Q: The target is the ester cyclase from Nocardia terpenica: MTEATQRPYFDLLPSFDALRRRDLGDAPWWDDDSVYDLGSRGVRRGRTEIRGYFDEMLCAFPDFDIEIRRVVTEGSSRAVQWEAVGTFTGGPFQGVSPTGTRVTFHGLDLIEFDGPVIRSCWEYSDPLSFARQVGLVPADNSAADAMLRGAFNVRTRLGGVLRRPGR

The starting minibinder is: MKKSKGITYEEFAEFLDSLDEEFIERFRKFFESGEFDEEELRELMDELKEKMRSSGDADLIDFANGDTMIIAATVALYIEERR

The predicted pose of the binder on its target:
């Protein structure tokens, strides 16, 4: 993927361009109604929470770099396939102390736009990949590893899947 | 403003060592059963996170507020190492 191929993607996605530059600036693409669903990392609601998550990530990986592999656009929606890399040498990330290791990330963001603002983003990534790269996962093929993979593949459409916290 | 340095595995393992053995046994039985029960895992994780948040340790509290699957993976590692 050349720089010329990457530039049109970043023109369409100011938030990703800011991440690539490791400088979020004023982040005009988030407002108080923006919502990021990060899966097992939780939901961030509003510009302050969303910015906090990305500030944490950029602090954790001072050499963070991201590439966009593909964007699929339909109306106000964009599906963004991305890959990122960083060395875990800065601050903590998701409560984990820096390990000094090179970490690679892969994911897909389904983003709904309201004009220039991101109304919602559903980020699909692999938290166990991160955990494996930093040494927090049992050995491959252990019973515990199989159960963890089952947690991602369990029949989530059963009635208890969308339980509200604190009921 | 976050003041946590993050947790290492060794620090988290020391915390788990401090919990009631009966509670740890519930995790062990869950991971060793070979059957996944999403509600049982959620209940175990909610209880664990409450113990972490009640510890008064900024690193444990920060970890508890992080990625649930990473926490679960780390508990699984702890169980495996202490079979």
């Amino acid at each position: 993927m050349t720089e010329a191929t990457q530039r049109p993607y970043f023109d369409l996605l100011p938030s990703f361009d800011a991440l690539r530059r490791r400088d979020l600036g004023d982040a005009p693409w988030w407002d108080d109604d923006s919502v990021y669903d990060l899966g097992s990392r939780g939901v961030r609601r509003g510009r302050t929470e969303i910015r906090g998550y990305f500030d944490e990530m950029l602090c954790a990986f001072p050499d963070f770099d991201i590439e966009i592999r593909r964007v699929v656009t339909e109306g106000s929606s964009r599906a963004v396939q991305w890959e990122a890399v960083g060395t875990f040498t800065g601050g903590p990330f998701q409560g984990v102390s820096p390990t000094g290791t090179r970490v690679t990330f892969h994911g897909l963001d389904l983003i709904e736009f309201d004009g220039p603002v991101i109304r919602s983003c559903w980020e699909y990534s692999d938290p166990l990949s991160f955990a494996r790269q930093v040494g927090l996962v049992p050995a491959d093929n252990s019973a515990a590893d199989a159960m963890l993979r089952g947690a991602f593949n369990v029949r989530t459409r059963l009635g208890g899947v969308l339980r509200r916290p604190g009921r | 403003m976050k003041k946590s340095k993050g947790i290492t595995y060794e620090e988290f393992a020391e915390f788990l060592d401090s919990l009631d053995e009966e509670f740890i046994e519930r995790f062990r039985k869950f991971f060793e059963s070979g059957e996944f029960d999403e509600e049982e895992l959620r209940e175990l994780m909610d209880e664990l996170k409450e113990k972490m948040r009640s510890s008064g340790d900024a690193d444990l509290i920060d970890f508890a507020n992080g990625d649930t699957m990473i926490i679960a993976a780390t508990v699984a590692l702890y169980i495996e190492e202490r079979r």

A: All structures and outcomes here are computed predictions, with no experimental measurement behind them.

Q: The first round changes the binder's Asp62, a helix 4 residue that grazes the target's Gly95, to Ala. By your best estimate, does that strengthen, weaken or preserve binding?

A: Strengthens, by this estimate, making it the current lead. Ala62 brushes the target's Gln94 and Gly95, and the pose shifts. Binder Lys5 gains a backbone hydrogen bond to target Ser97, and binder Ile70 reaches target Pro127 and Ala131, while binder Phe36 leaves target Met147 and Gly150. Shedding a charge beside this uncharged loop may let the binder settle better.

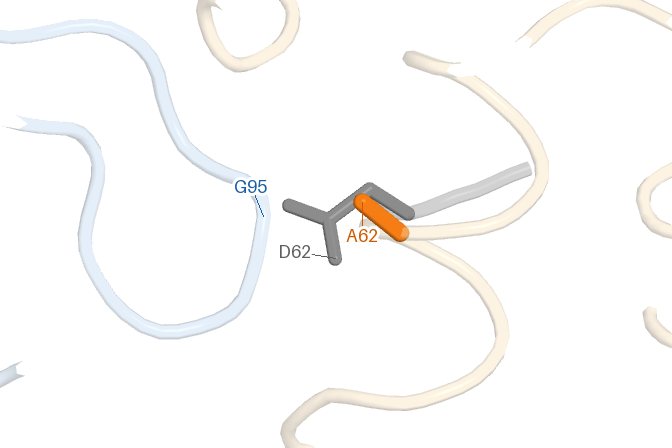
Asp62 to Ala near the target's Gly95, with the old side chain gray, the new one orange and target residues blue. Only one of the repeated predictions is pictured each time, with dashes for its possible hydrogen bonds; the discussion ignores those that don't recur across predictions.

Q: The binder's Asp59, also in helix 4, skims the same Gly95. Would the Asp59 to Lys variant be a stronger or weaker candidate?

A: Much weaker, the prediction suggests, so the lead stands. Lys59 finds no stable partner. Binder Asp67 adds contact with target Gln94, but the new Lys5 bond and Ile70's contact with Pro127 disappear. Reversing the charge may unsettle the binder's helix, though the contacts hardly explain so large a drop.

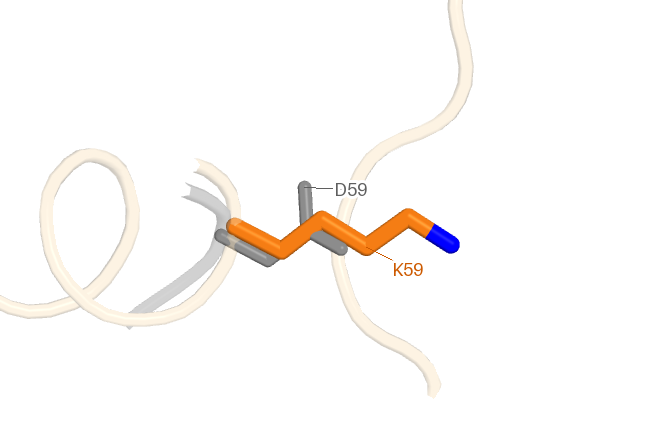
Asp59 to Lys, with no target residue near enough to draw.

Q: In helix 5, the binder's Glu80 rests against the target's Ala143 and Ala144. Gain, loss or no change from Glu80 to Asp?

A: No real change is predicted, and Glu80 stays. Asp80 still touches Ala144 and hydrogen bonds to its backbone. These alanines lie near the start of a target helix, where exposed backbone amides often welcome a carboxylate, so either acid probably serves.

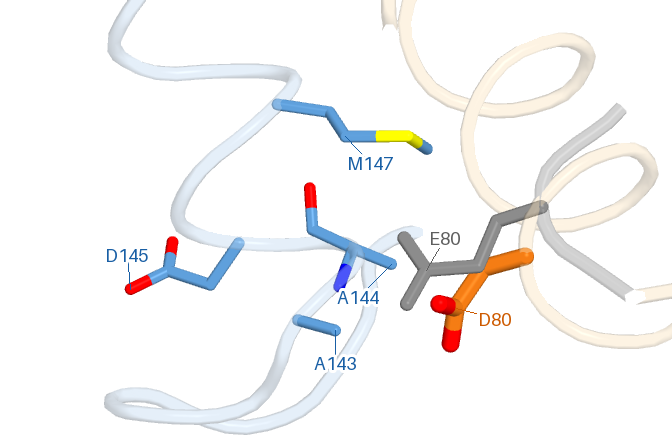
Glu80 to Asp beside the target's Ala143, Ala144, Asp145 and Met147.

Q: The binder's loop residue Glu35 has no lasting contact with the target. What happens to binding with Glu35 to Phe?

A: It is expected to weaken, so the edit is dropped. Phe35 finds no lasting contact either. Binder Thr74 gains a hydrogen bond to the backbone of target Leu136, while Lys5 loses its bond to Ser97. An aromatic ring with nothing to cover is probably a poor trade for a well-solvated acid.

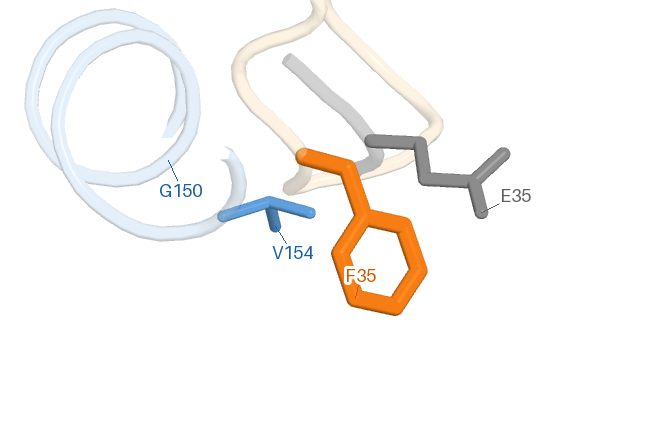
Glu35 to Phe, with the target's Gly150 and Val154.

Q: Ile7, in the binder's opening loop, makes backbone-to-backbone hydrogen bonds with the target's Gly95 and Ser97. Will Ile7 to His let the binder engage more strongly?

A: No, far less strongly in the prediction, and Ile7 is kept. The variant cannot be placed reliably on the target. Although the bonds belong to the backbone, a beta-branched, hydrophobic side chain may be what holds this segment extended and ready to pair.

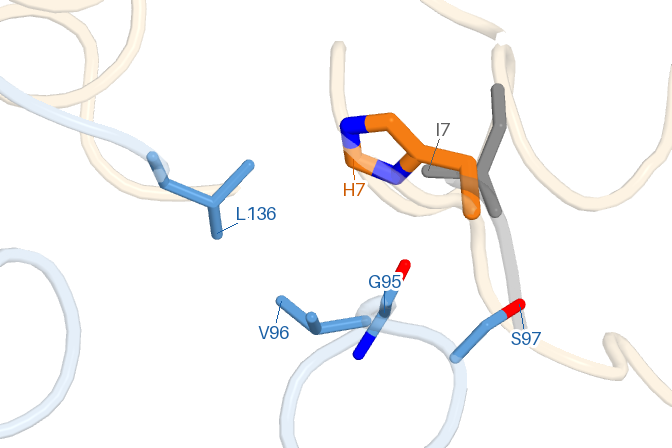
Ile7 to His near the target's Gly95, Val96, Ser97 and Leu136.

Q: The binder's Met69, in helix 5, lies against the target's Ser40, Pro127 and Leu128. Do you estimate that Met69 to Arg strengthens, weakens or preserves binding?

A: Weakens, by this estimate, so Met69 remains. Arg69 hydrogen bonds to Ser40 and keeps Pro127 but loses Leu128. Binder Thr68 gives up its backbone bond to Ser40, while the bond from Thr74 to Leu136 appears again. This largely hydrophobic patch likely suits methionine better than a charged group.

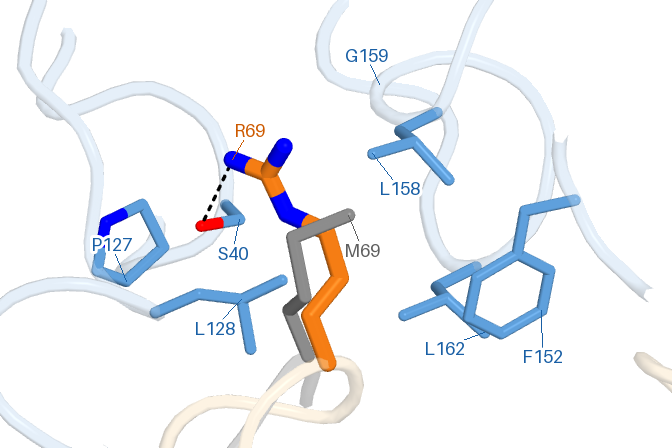
Met69 to Arg among the target's Ser40, Pro127, Leu128 and Phe152.

Q: Back to the binder's Glu80, against the target's Ala143 and Ala144. Would Glu80 to Tyr make a stronger or weaker candidate?

A: Weaker, according to the prediction, and the lead is unchanged. Tyr80 keeps both alanines and adds target Met147, while binder Thr74 touches and hydrogen bonds to target Leu136. More contact is not automatically better: since Glu and Asp fare alike, losing the acid near the helix start may outweigh the added packing.

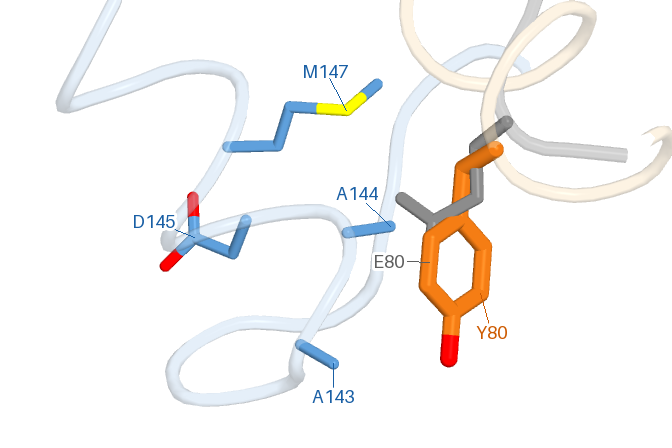
Glu80 to Tyr beside the target's Ala143, Ala144, Asp145 and Met147.

Q: The binder's Phe63, in helix 4, covers the target's Gly95 and Val96. Gain, loss or no change from Phe63 to Ala?

A: A large predicted loss, so Phe63 stays. No trustworthy bound arrangement emerges. Glycine leaves the target's backbone open to a flat ring, and valine offers a hydrophobic neighbor. A methyl group probably cannot cover that surface, which suggests Phe63 is an anchor.

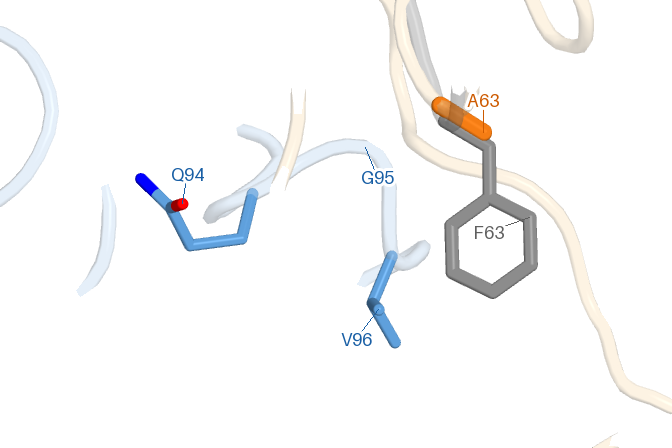
Phe63 to Ala, overlaid on the earlier design's pose, with the target's Gln94, Gly95 and Val96.

Q: The binder's loop residue Asp67 hydrogen bonds to the target's Ser40, nestles against Ser40, Arg41 and Pro127, and has a backbone hydrogen bond to Gln94. What happens with Asp67 to Glu?

A: Predicted binding gets much weaker, and Asp67 is retained. Glu67 keeps the Ser40 bond and the packing but loses the Gln94 bond. The backbone bonds from binder Lys5 to Ser97 and binder Thr68 to Ser40 also go. The charge is identical, so the extra methylene likely pushes a closely fitted loop out of place.

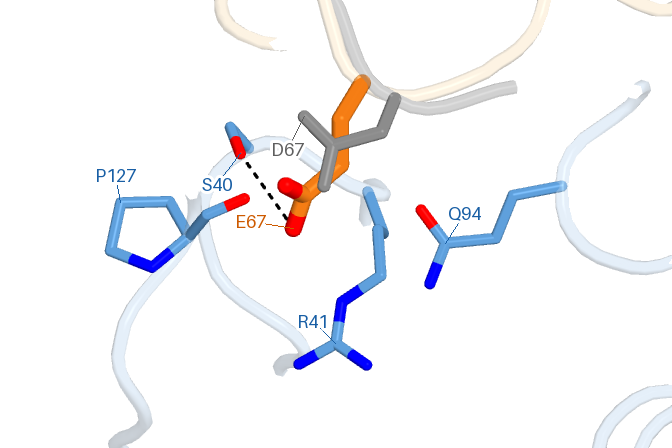
Asp67 to Glu among the target's Ser40, Arg41, Gln94 and Pro127.

Q: This round pairs two binder edits. Gly34, in a loop, grazes the target's Gly150, and Thr68, at the start of helix 5, bonds backbone to backbone with the target's Ser40. Will Gly34 to Asp with Thr68 to Pro engage the target more strongly?

A: Yes, more strongly as modelled, and this becomes the current lead. Asp34 has no persistent contact, Pro68 only brushes Ser40, the pose shifts, and binder Ile70 leaves target Pro127. The contacts don't explain the gain. Proline often suits a helix's first turn, and replacing glycine can stiffen a loop, but neither edit can be credited alone.

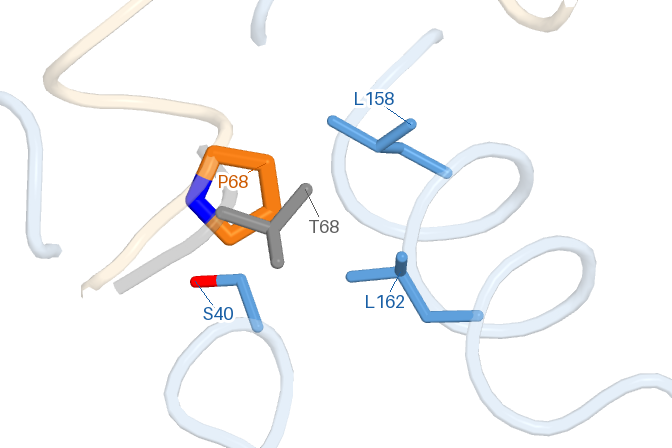
Thr68 to Pro, with the target's Ser40, Leu158 and Leu162.

Q: The binder's loop residue Phe36 leans on the target's Val154. What is your estimate for Phe36 to Leu: stronger, weaker or preserved binding?

A: Preserved, by this estimate, and the lead keeps Phe36. Leu36 touches both Ala151 and Val154 on the target's helix. These small hydrophobic residues apparently don't require an aromatic partner.

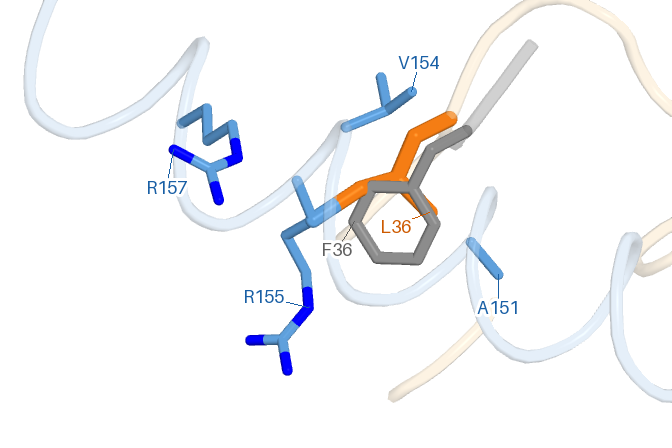
Phe36 to Leu near the target's Ala151, Val154, Arg155 and Arg157.

Q: The binder's Leu77, in helix 5, sits against the target's loop at Leu136, Val137 and Pro138. Is Leu77 to Pro a stronger or weaker candidate?

A: Weaker, the prediction says, so it is set aside. Pro77 holds only Pro138. Three other binder residues lose target contacts: Asp67 its backbone bond to Gln94, Met69 its packing with Leu128, and Ile70 its packing with Ala131. This deep in a helix, proline removes a backbone hydrogen bond and probably distorts the whole binding face.

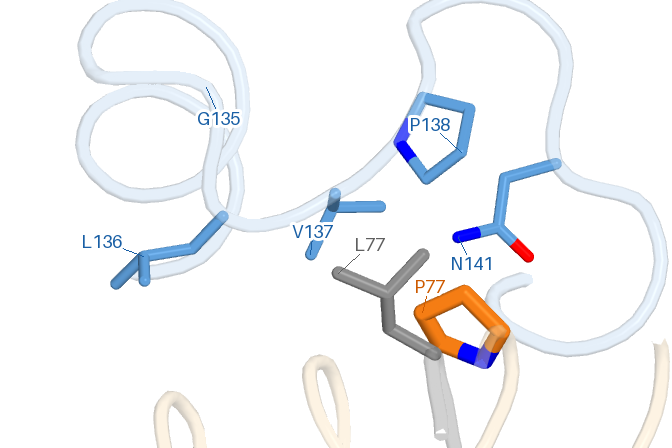
Leu77 to Pro along the target's Gly135, Leu136, Val137 and Pro138.

Q: Take the same Leu77, against the target's Leu136, Val137 and Pro138. Gain, loss or no change from Leu77 to Arg?

A: A predicted gain, giving a new current lead. Arg77 lies along Leu136 and Pro138 and hydrogen bonds to the backbone of Gly135 and Leu136. Binder Phe63 and Thr74 also reach Leu136, although binder Met69, Ile70 and Glu80 lose target Leu128, Phe130 and Pro138, respectively. Arginine likely preserves the helix and supplies a hydrophobic stem, while its tip satisfies the loop's carbonyls.

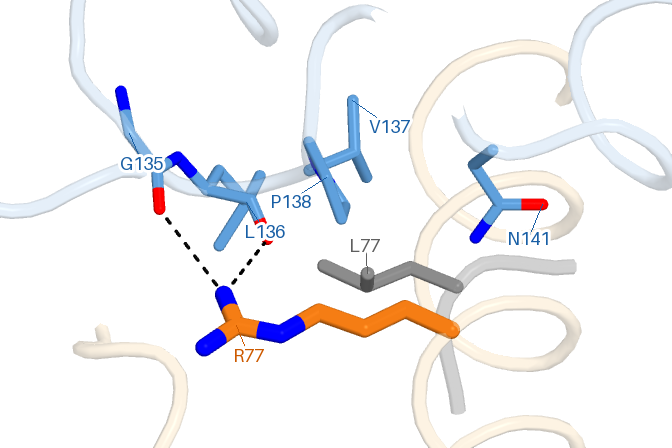
Leu77 to Arg along the target's Gly135, Leu136, Val137 and Pro138.

Q: The binder's Ile70, in helix 5, now touches the target's Ala131. What happens to binding with Ile70 to Met?

A: Nothing much; it is predicted to be roughly unchanged, and Ile70 stays. Met70 spreads across the target's Gln94, Val96, Phe130, Ala131 and Leu136. The cost of ordering a more flexible side chain may cancel the wider contact.

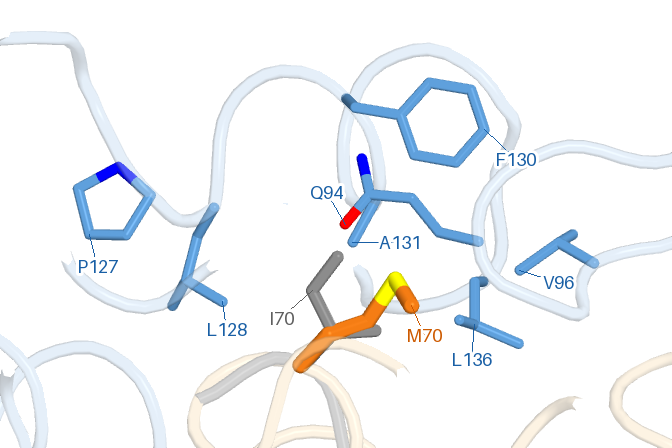
Ile70 to Met among the target's Gln94, Val96, Phe130, Ala131 and Leu136.

Q: In the current lead, the binder's Phe36 rests on the target's Gly150 and Val154. Will Phe36 to Arg engage the target more strongly?

A: No, about as strongly in the prediction, so it isn't adopted. Arg36 only skims the target's Ala151, Arg155 and Thr156, while binder Phe30 picks up Ala151. Position 36 seems to contribute little, or a neighbor can compensate.

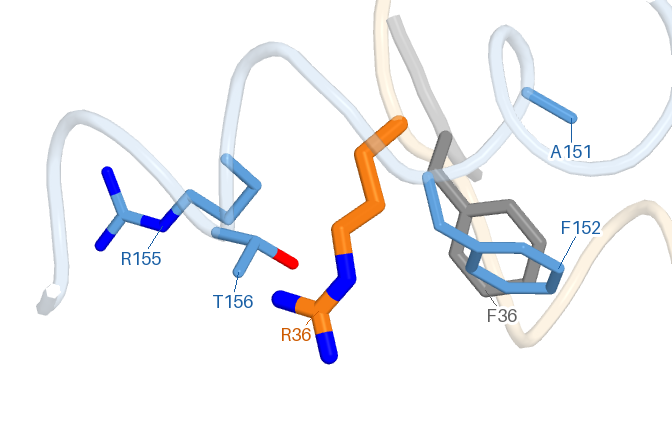
Phe36 to Arg, with the old binder overlaid on the new pose, near the target's Ala151, Phe152, Arg155 and Thr156.

Q: Two binder loop residues change together: Ser4, which grazes the target's Pro92, and Gly66, which grazes its Gln94. Do you estimate that Ser4 to Val with Gly66 to Phe strengthens, weakens or preserves binding?

A: Weakens it greatly, by this estimate, and neither is kept. Val4 still just brushes Pro92, and Phe66 presses on the target's Gln94 and Phe130. Meanwhile binder Asp67, Met69 and Thr74 lose their packing with target Arg41, Ser40 and Leu136, respectively. A bulky ring may disrupt the loop before helix 5, but the two edits' effects cannot be separated.

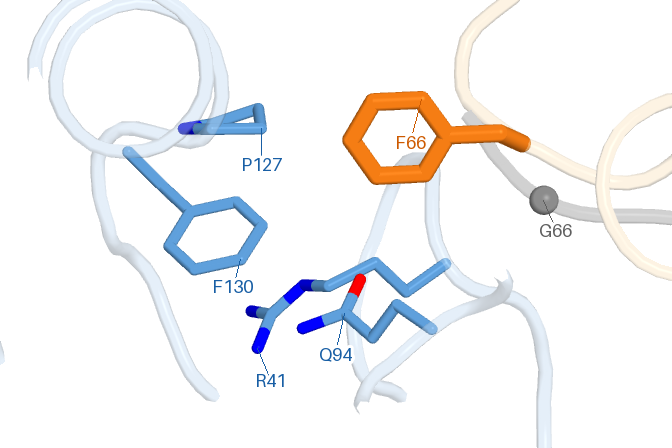
Gly66 to Phe among the target's Arg41, Gln94, Pro127 and Phe130.

Q: Again the binder's Phe36, on the target's Gly150 and Val154. Would Phe36 to Gln be a stronger or weaker candidate?

A: Neither; it is predicted to be equivalent, and Phe36 remains. Gln36 touches Ala151 and hydrogen bonds to its backbone, while binder Met69 gains target Phe152. With aromatic, aliphatic, charged and polar residues faring alike, this is probably a tolerant edge of the interface.

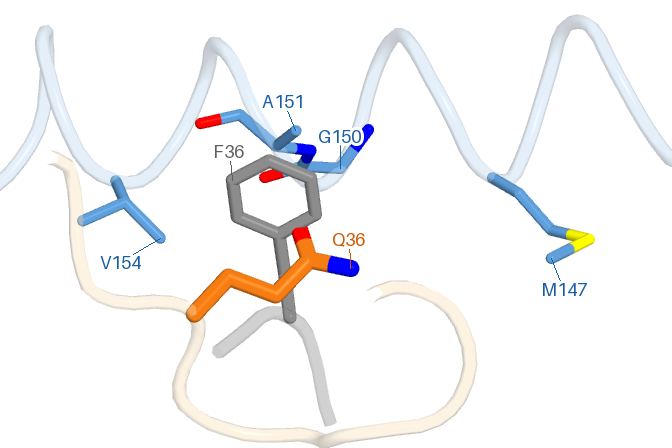
Phe36 to Gln near the target's Met147, Gly150, Ala151 and Val154.

Q: Which design is best overall?

A: The one carrying Asp62 to Ala, Gly34 to Asp, Thr68 to Pro and Leu77 to Arg. It has a confidently modelled interface and is predicted to bind far better than the start. Its sequence is: MKKSKGITYEEFAEFLDSLDEEFIERFRKFFESDEFDEEELRELMDELKEKMRSSGDADLIAFANGDPMIIAATVARYIEERR

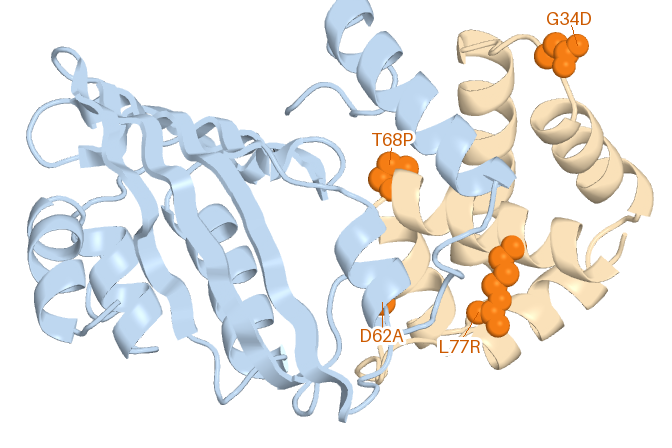
The final complex, with the target pale blue, the binder pale orange and the side chains that differ from the start as orange spheres.

Q: What does this target want from a binder?

A: The predictions favor backbone pairing with the target's Gly95 and Ser97, through binder Lys5 and Ile7, with a large hydrophobic ring at binder position 63 covering Gly95 and Val96. They favor the short acid Asp67 against the target's Ser40 and Arg41.

Along the binder's helix 5, they favor hydrophobic residues at 69 and 70, arginine at 77 to bond with the backbone of target Gly135 and Leu136, and an acid at 80. Alanine is preferred at 62, and Asp34 with Pro68 as a pair. Position 36 is permissive, while binder Phe31 and Leu41 meet target Met147, and binder Glu38 forms a salt bridge with target Arg157, though these three are untested.

In the binder, the predictions argue against histidine at 7, shrinking Phe63, lengthening Asp67, lysine at 59, arginine at 69, proline at 77, aromatics at 35 or 80, and Val4 combined with Phe66.